# Single mutations in a minibinder against a Bacillota Hpt domain

A helical phenylalanine, surrounded by methionines and other nonpolar side chains and bordered by charged residues, marks the site examined here. It belongs to the target, a histidine phosphotransfer (Hpt) domain from Bacillota. The binder is an 80-residue helical minibinder.

Target sequence: MNIQEFYDSIDESYENVSSRMMGNQKLVEKFVRKFLDDPTYEQIKEAVDKMDYDEILRTTHTMKGIASNLEFTHLQQKSAKAVDMIRAGQREEVLPVIGEIEKEYQKVIEQIQKLD

Starting binder sequence: MEEEIEEIIKELLKEFKENPEKIVEELADLQPYFKEFVAENPEEYREEYKELYKYLERKEYELSDKAVAIKYILRVFLDD

In silico complex, binder last:
Amino acid sequence: MNIQEFYDSIDESYENVSSRMMGNQKLVEKFVRKFLDDPTYEQIKEAVDKMDYDEILRTTHTMKGIASNLEFTHLQQKSAKAVDMIRAGQREEVLPVIGEIEKEYQKVIEQIQKLD
Amino acid sequence: MEEEIEEIIKELLKEFKENPEKIVEELADLQPYFKEFVAENPEEYREEYKELYKYLERKEYELSDKAVAIKYILRVFLDD
Repeated sequence: MNIQEFYDSIDESYENVSSRMMGNQKLVEKFVRKFLDDPTYEQIKEAVDKMDYDEILRTTHTMKGIASNLEFTHLQQKSAKAVDMIRAGQREEVLPVIGEIEKEYQKVIEQIQKLD
Repeated sequence: MEEEIEEIIKELLKEFKENPEKIVEELADLQPYFKEFVAENPEEYREEYKELYKYLERKEYELSDKAVAIKYILRVFLDD
């Protein structure tokens, strides 16, 4: 699967990310492959296990920024929702949103593993 | 990348220590060019990247969305 097919498989826009990376397909591929090794999702899970809401806020904010950088808009929106809820004091209601982040994250990771 | 933009990024990296918050925001406004710059110059400015990354780690709970993206760019190349 090439990088254009990858973005299609997760319902995201290769044109948008390519535009942001000056048309540099190899650079897009480098950032996408590095997402496999990024510790942020595991850090979200650890923070949730500890009920450490400051850490949940930090790690979901990091995921929001990474997803924005890669044009993973579904993951970005779910991460942003978690950030907004914690900042608004809606901490106990965030767990279903963390579940949404997990589903999108797993979808993305599965498809990255199919890149040539 | 245009030579003009490359020189702007070099100046921002040199000035970082004197006004780190401002320089981070200016690099974030140039984010696509900064990504390309780091990709093309991963070793030449490595000390500057490490210092900028260390600053962003210390400020992690206070970072703007754009500054988080700069931190991620640097992490990608410093882990190499």

Every structure and reported effect on binding comes from computation, not experiment. In the starting model, binder helix 4 runs across the site, with Y72, I73, V76 and F77 gathered around target F31. Helix 2 lies beside target M21 and M22, and a loop reaches target R58. Each trial makes one mutation in the template, meaning the best design so far, and is judged against it.

## Trial 1: I73→T

The predicted effect of I73→T on binding is an improvement. In helix 4, the smaller, more polar threonine rests against target F31, as isoleucine does. Binder K35 gains a hydrogen bond to target N69, and binder Y72 gains one to the backbone of target F35 while losing its packing on N69. Binder K71 also no longer sits near the like-charged target R58. The benefit may come from these surrounding adjustments. T73 is carried forward.

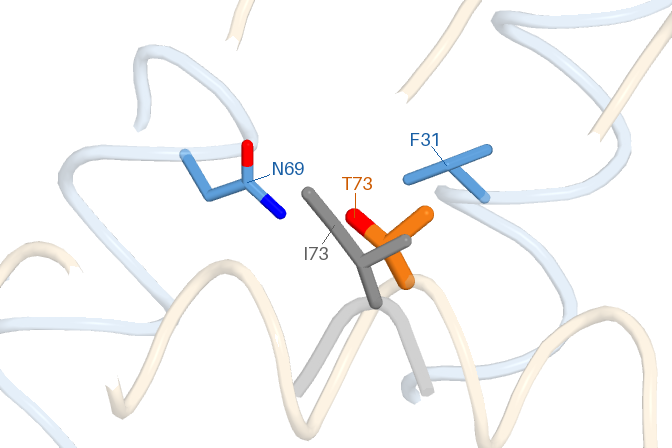
Close-up of I73→T, with the old side chain in gray, the new one in orange, and target F31 and N69 in blue. Throughout, dashed lines are the polar contacts of just the one model drawn; the text follows the consensus of the predictions, so the two can differ.

## Trial 2: A69→S

For modelled binding to the target, A69→S is beneficial. Alanine at this helix 4 position only packs against target N69, whereas serine hydrogen-bonds to it through both backbone and side chain. Binder T73 gains a hydrogen bond to the same asparagine. An amide can both donate and accept hydrogen bonds, so a hydroxyl plausibly suits it better than a methyl group. S69 joins the template.

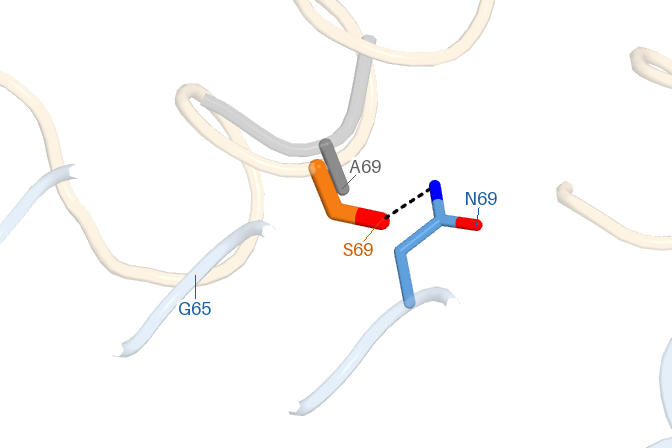
A69→S beside target G65 and N69.

## Trial 3: F77→D

Variant F77→D shows a large loss in predicted affinity. Phenylalanine, late in helix 4, lies against target K30 and F31. With aspartate, the binder cannot be placed reliably, so its new contacts are unknown. A short, charged group is probably a poor cover for this surface, despite the nearby lysine. F77 stays.

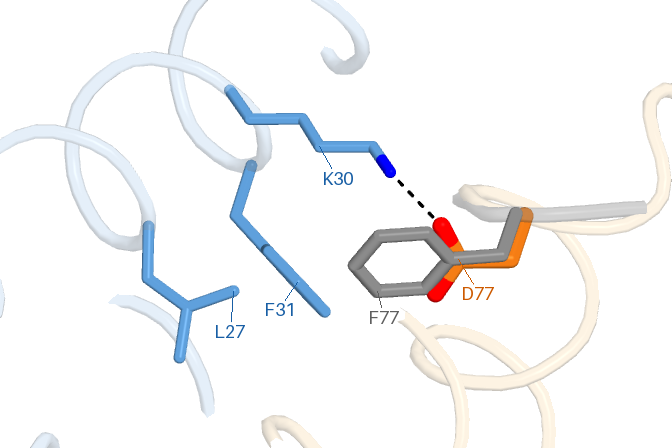
F77→D with target L27, K30 and F31.

## Trial 4: Y61→L

With Y61→L, computed binding stays about level. The loop tyrosine packs against target D54 and R58 and hydrogen-bonds to E55. Leucine, lacking the hydroxyl, meets target L57 and R58, and its backbone bonds to R87. Binder E60 gains hydrogen bonds to target H61 and T62, while binder S69 loses its side-chain bond to target N69. The exchanges appear to cancel, and the template keeps Y61.

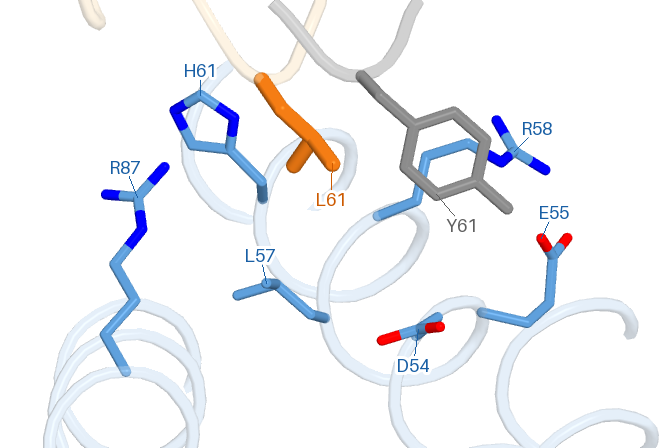
Y61→L among target D54, E55, L57, R58, H61 and R87.

## Trial 5: V68→I

Applied to the template, V68→I is predicted to be roughly binding-neutral. Valine in helix 4 sits over target T62 and G65, and the longer isoleucine also reaches H61. Binder R75 meanwhile loses its packing against target D38. There seems to be room for the extra carbon but little reward for it, and V68 is retained.

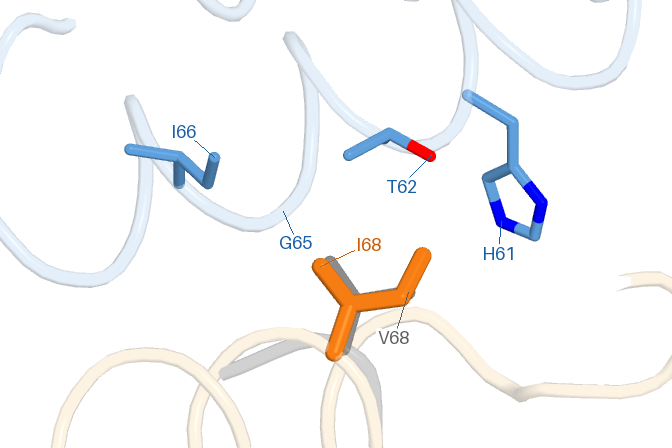
V68→I against target H61, T62, G65 and I66.

## Trial 6: P32→S

The prediction for P32→S reads as a gain in affinity. Proline in helix 2 packs against target R20, which serine only grazes. Binder Y33 also loses contact with target M22, and binder D79 loses a salt bridge to target K34, so the contacts do not explain the gain. Relief of proline's backbone constraint is one possibility. S32 is carried forward.

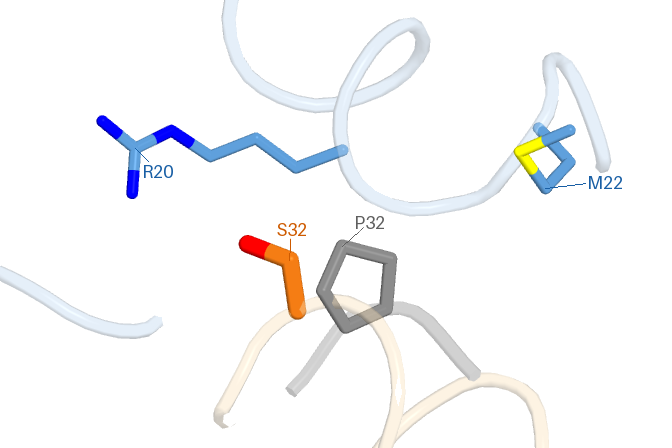
P32→S near target R20 and M22.

## Trial 7: E60→T

Judged against the template, the effect of E60→T is a reduction in predicted binding. The loop glutamate lies along target R58 and forms a salt bridge with it, while the short, uncharged threonine hardly reaches it. Binder Y61 also loses its hydrogen bond to target E55. The missing charge pair is the likely cost, and new helix 2 packing on target R20 apparently fails to offset it. E60 stays.

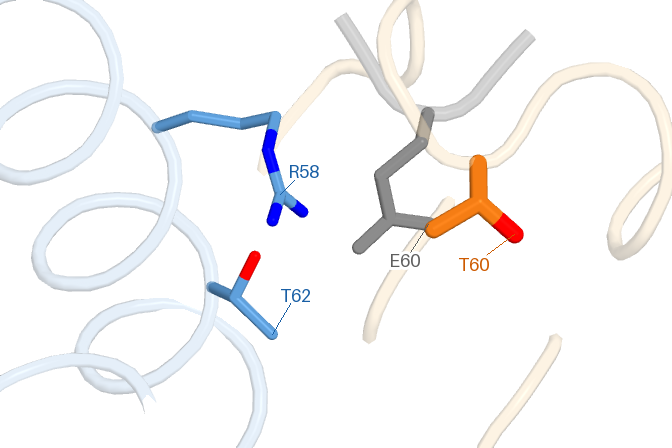
E60→T with target R58 and T62.

## Trial 8: I8→Y

For computed binding, I8→Y is essentially inconsequential. Neither side chain at this helix 1 position makes a lasting contact with the target, which probably explains the tolerance. A salt bridge between binder D79 and target K34 reappears without evident benefit. The mutation is not kept.

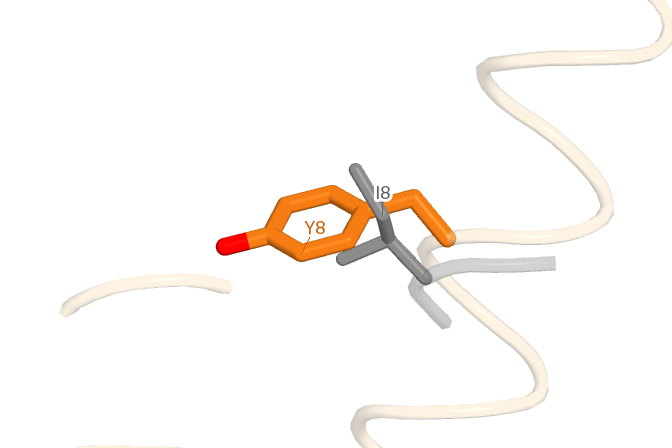
I8→Y, with no target residue close enough to be drawn.

## Trial 9: Y61→L with S32 present

Variant Y61→L, now made in the template containing S32, shows little change in predicted affinity. Tyrosine's hydrogen bond to target E55 gives way to leucine packing against target L57, R58 and H61, with a backbone bond to R87. Helix 2 gains contacts with target R20 and M22, while binder D65 loses its hydrogen bond to target H61. Again the trade appears even, and Y61 remains.

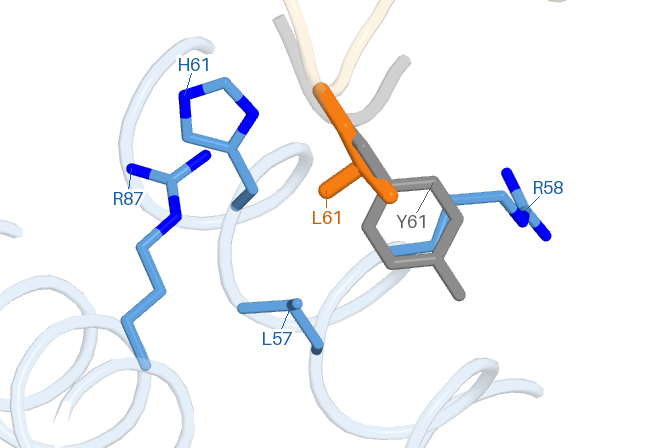
Y61→L with target L57, R58, H61 and R87, the old binder laid onto the new pose.

## Trial 10: R75→K

With R75→K, modelled binding holds about steady. Arginine in helix 4 forms salt bridges with target D37 and D38 but lies close to the positive target K34. Lysine keeps the D38 bridge and the packing on K34, shedding both the D37 bridge and the close approach of like charges. Binder D79 also pairs with K34. Either basic residue seems adequate, and the template keeps R75.

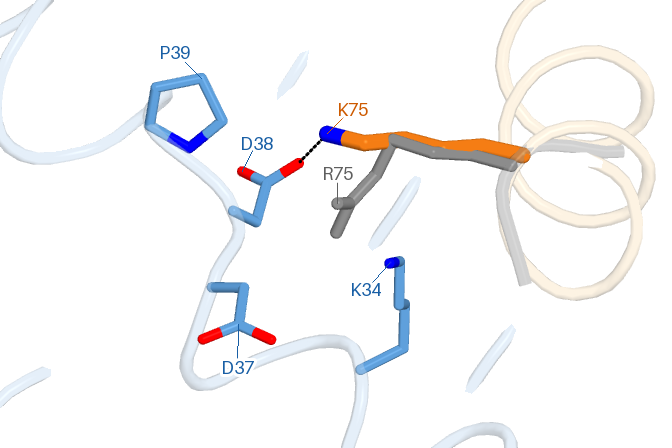
R75→K beside target K34, D37, D38 and P39.

## Trial 11: V76→K

Applied to the template, V76→K is predicted to disfavor binding strongly. Valine in helix 4 nestles among target K30, F31 and K34, and the lysine variant yields no dependable bound arrangement. A long, positive side chain probably fits badly in a nonpolar niche flanked by lysines. V76 is retained.

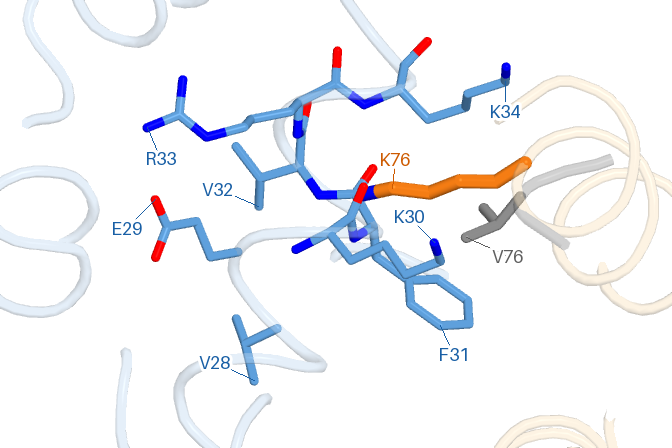
V76→K laid onto the earlier design's pose, with target residues including K30, F31 and K34.

## Trial 12: S69→H

The prediction for S69→H suggests no real difference in affinity. Histidine preserves serine's backbone and side-chain hydrogen bonds to target N69 and adds packing against target S68. In the loop, binder E60 loses its packing on target R58, and binder Y61 its bond to target E55. That either residue serves is consistent with a preference for a hydrogen-bonding group here. S69 stays.

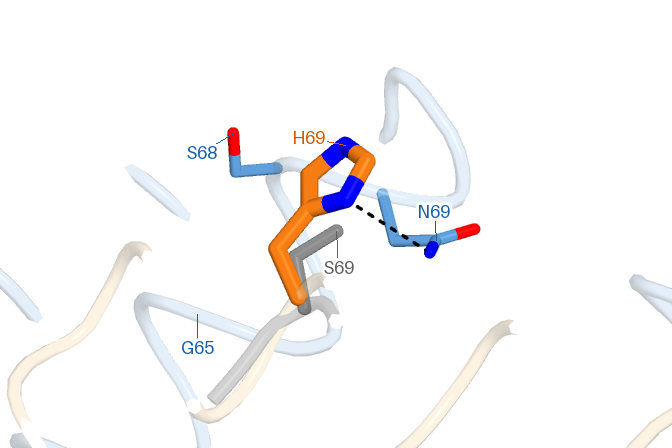
S69→H with target G65, S68 and N69.

## Trial 13: Y72→Q

The computed effect of Y72→Q on binding is a large reduction. This helix 4 tyrosine packs among target F31, I66, N69 and L70 and hydrogen-bonds to the backbone of F31 and F35. Glutamine keeps some packing and bonds to target N69, but loses L70 and the backbone bonds. The pocket probably needs a ring that fills its nonpolar space while holding a hydroxyl against the main chain. Y72 remains.

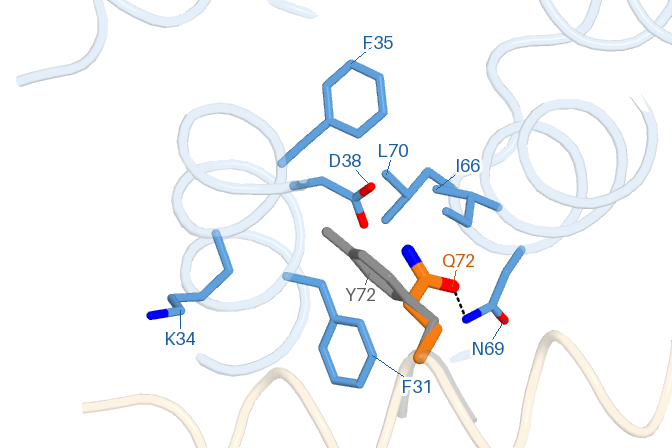
Y72→Q among target residues including F31, F35, I66, N69 and L70.

## Trial 14: V76→Q

For predicted binding, V76→Q is very harmful. Valine's fit against target K30, F31 and K34 gives way to a complex too uncertain to interpret. Because glutamine is uncharged, repulsion alone cannot account for the results at this position. Added length or polarity, both shared with lysine, is a likelier cause. The mutation is not kept.

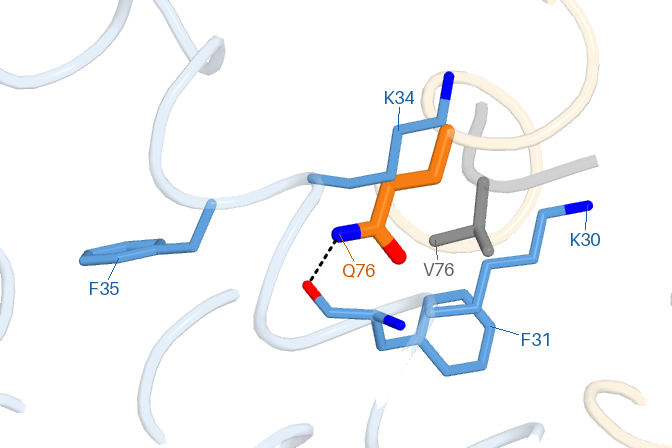
V76→Q with target K30, F31, K34 and F35.

## Trial 15: V76→L

Variant V76→L shows a large loss in computed affinity. Leucine still touches target F31 and K34 but leaves K30 for I66 and L70, and the binder shifts on the target. Helix 2 gains contacts with target R20 and M22, while binder K35 loses its bond to the target N69 backbone and binder A39 parts from target L27. Since leucine is nonpolar too, size and shape best explain all the substitutions here: each extends farther than the compact, β-branched valine. V76 stays.

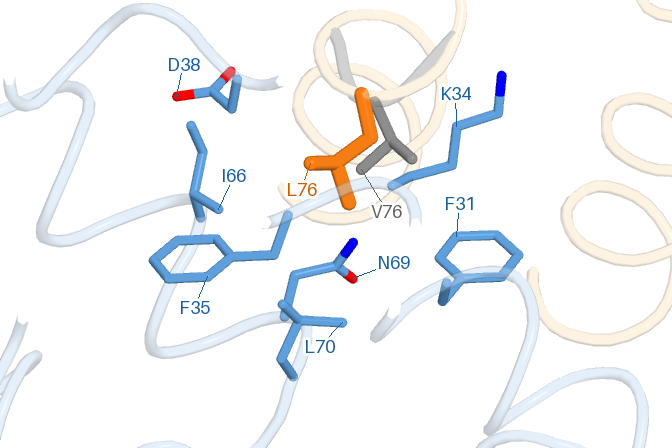
V76→L with target residues including F31, K34, I66 and L70, the old binder laid onto the new pose.

## Trial 16: E36→R

With E36→R, predicted binding scarcely moves. Glutamate in helix 2 rests on target M22, whereas arginine lies against target R20, and binder E40 takes up contact with M22. Tolerance of a charge reversal suggests that charge matters little at this position. The template keeps E36.

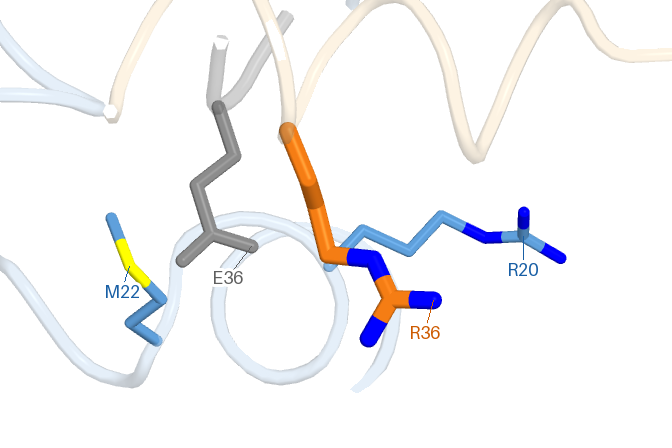
E36→R near target R20 and M22.

## The design combining P32→S, A69→S and I73→T

The best design overall carries P32→S, A69→S and I73→T, and its predicted binding is far better than that of the starting design. Its interface is modelled with confidence.

Final binder sequence: MEEEIEEIIKELLKEFKENPEKIVEELADLQSYFKEFVAENPEEYREEYKELYKYLERKEYELSDKAVSIKYTLRVFLDD

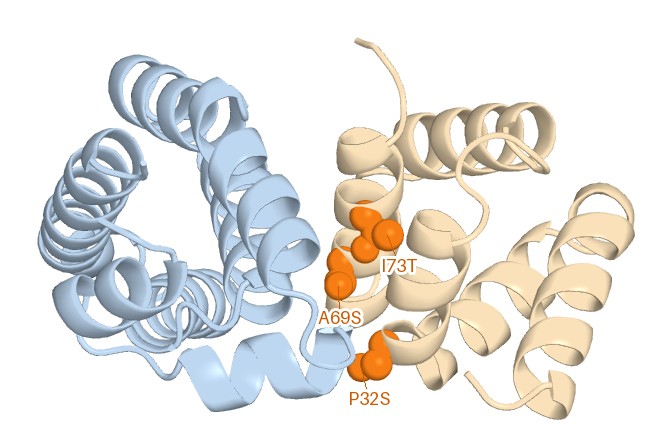
The whole final complex, with the target in pale blue, the binder in pale orange and the side chains that differ from the start as orange spheres.

## What the predictions favor against this target

The predictions favor a helix that fits closely around target F31. Binder positions 72, 76 and 77 carry this core. Position 72 calls for a tyrosine that packs toward target I66 and L70 while bonding to the target backbone, position 76 for a compact valine, and position 77 for a phenylalanine over target K30 and F31, although only aspartate is tested against it.

Beside the core, the models favor hydrogen-bonding partners for target N69: serine or histidine at binder position 69, and threonine at 73. Farther out, they favor glutamate at binder position 60 opposite target R58, and accept arginine or lysine at 75 opposite target D38. Serine is preferred to proline at binder position 32, for reasons the contacts leave open. Binder positions 8, 36, 61 and 68 tolerate the substitutions tried, without clear gain.

The changes to avoid, on these predictions, are removing the negative charge at binder position 60, exchanging the aromatic rings at 72 or 77 for smaller polar or charged groups, and lengthening the side chain at 76, even with a nonpolar residue.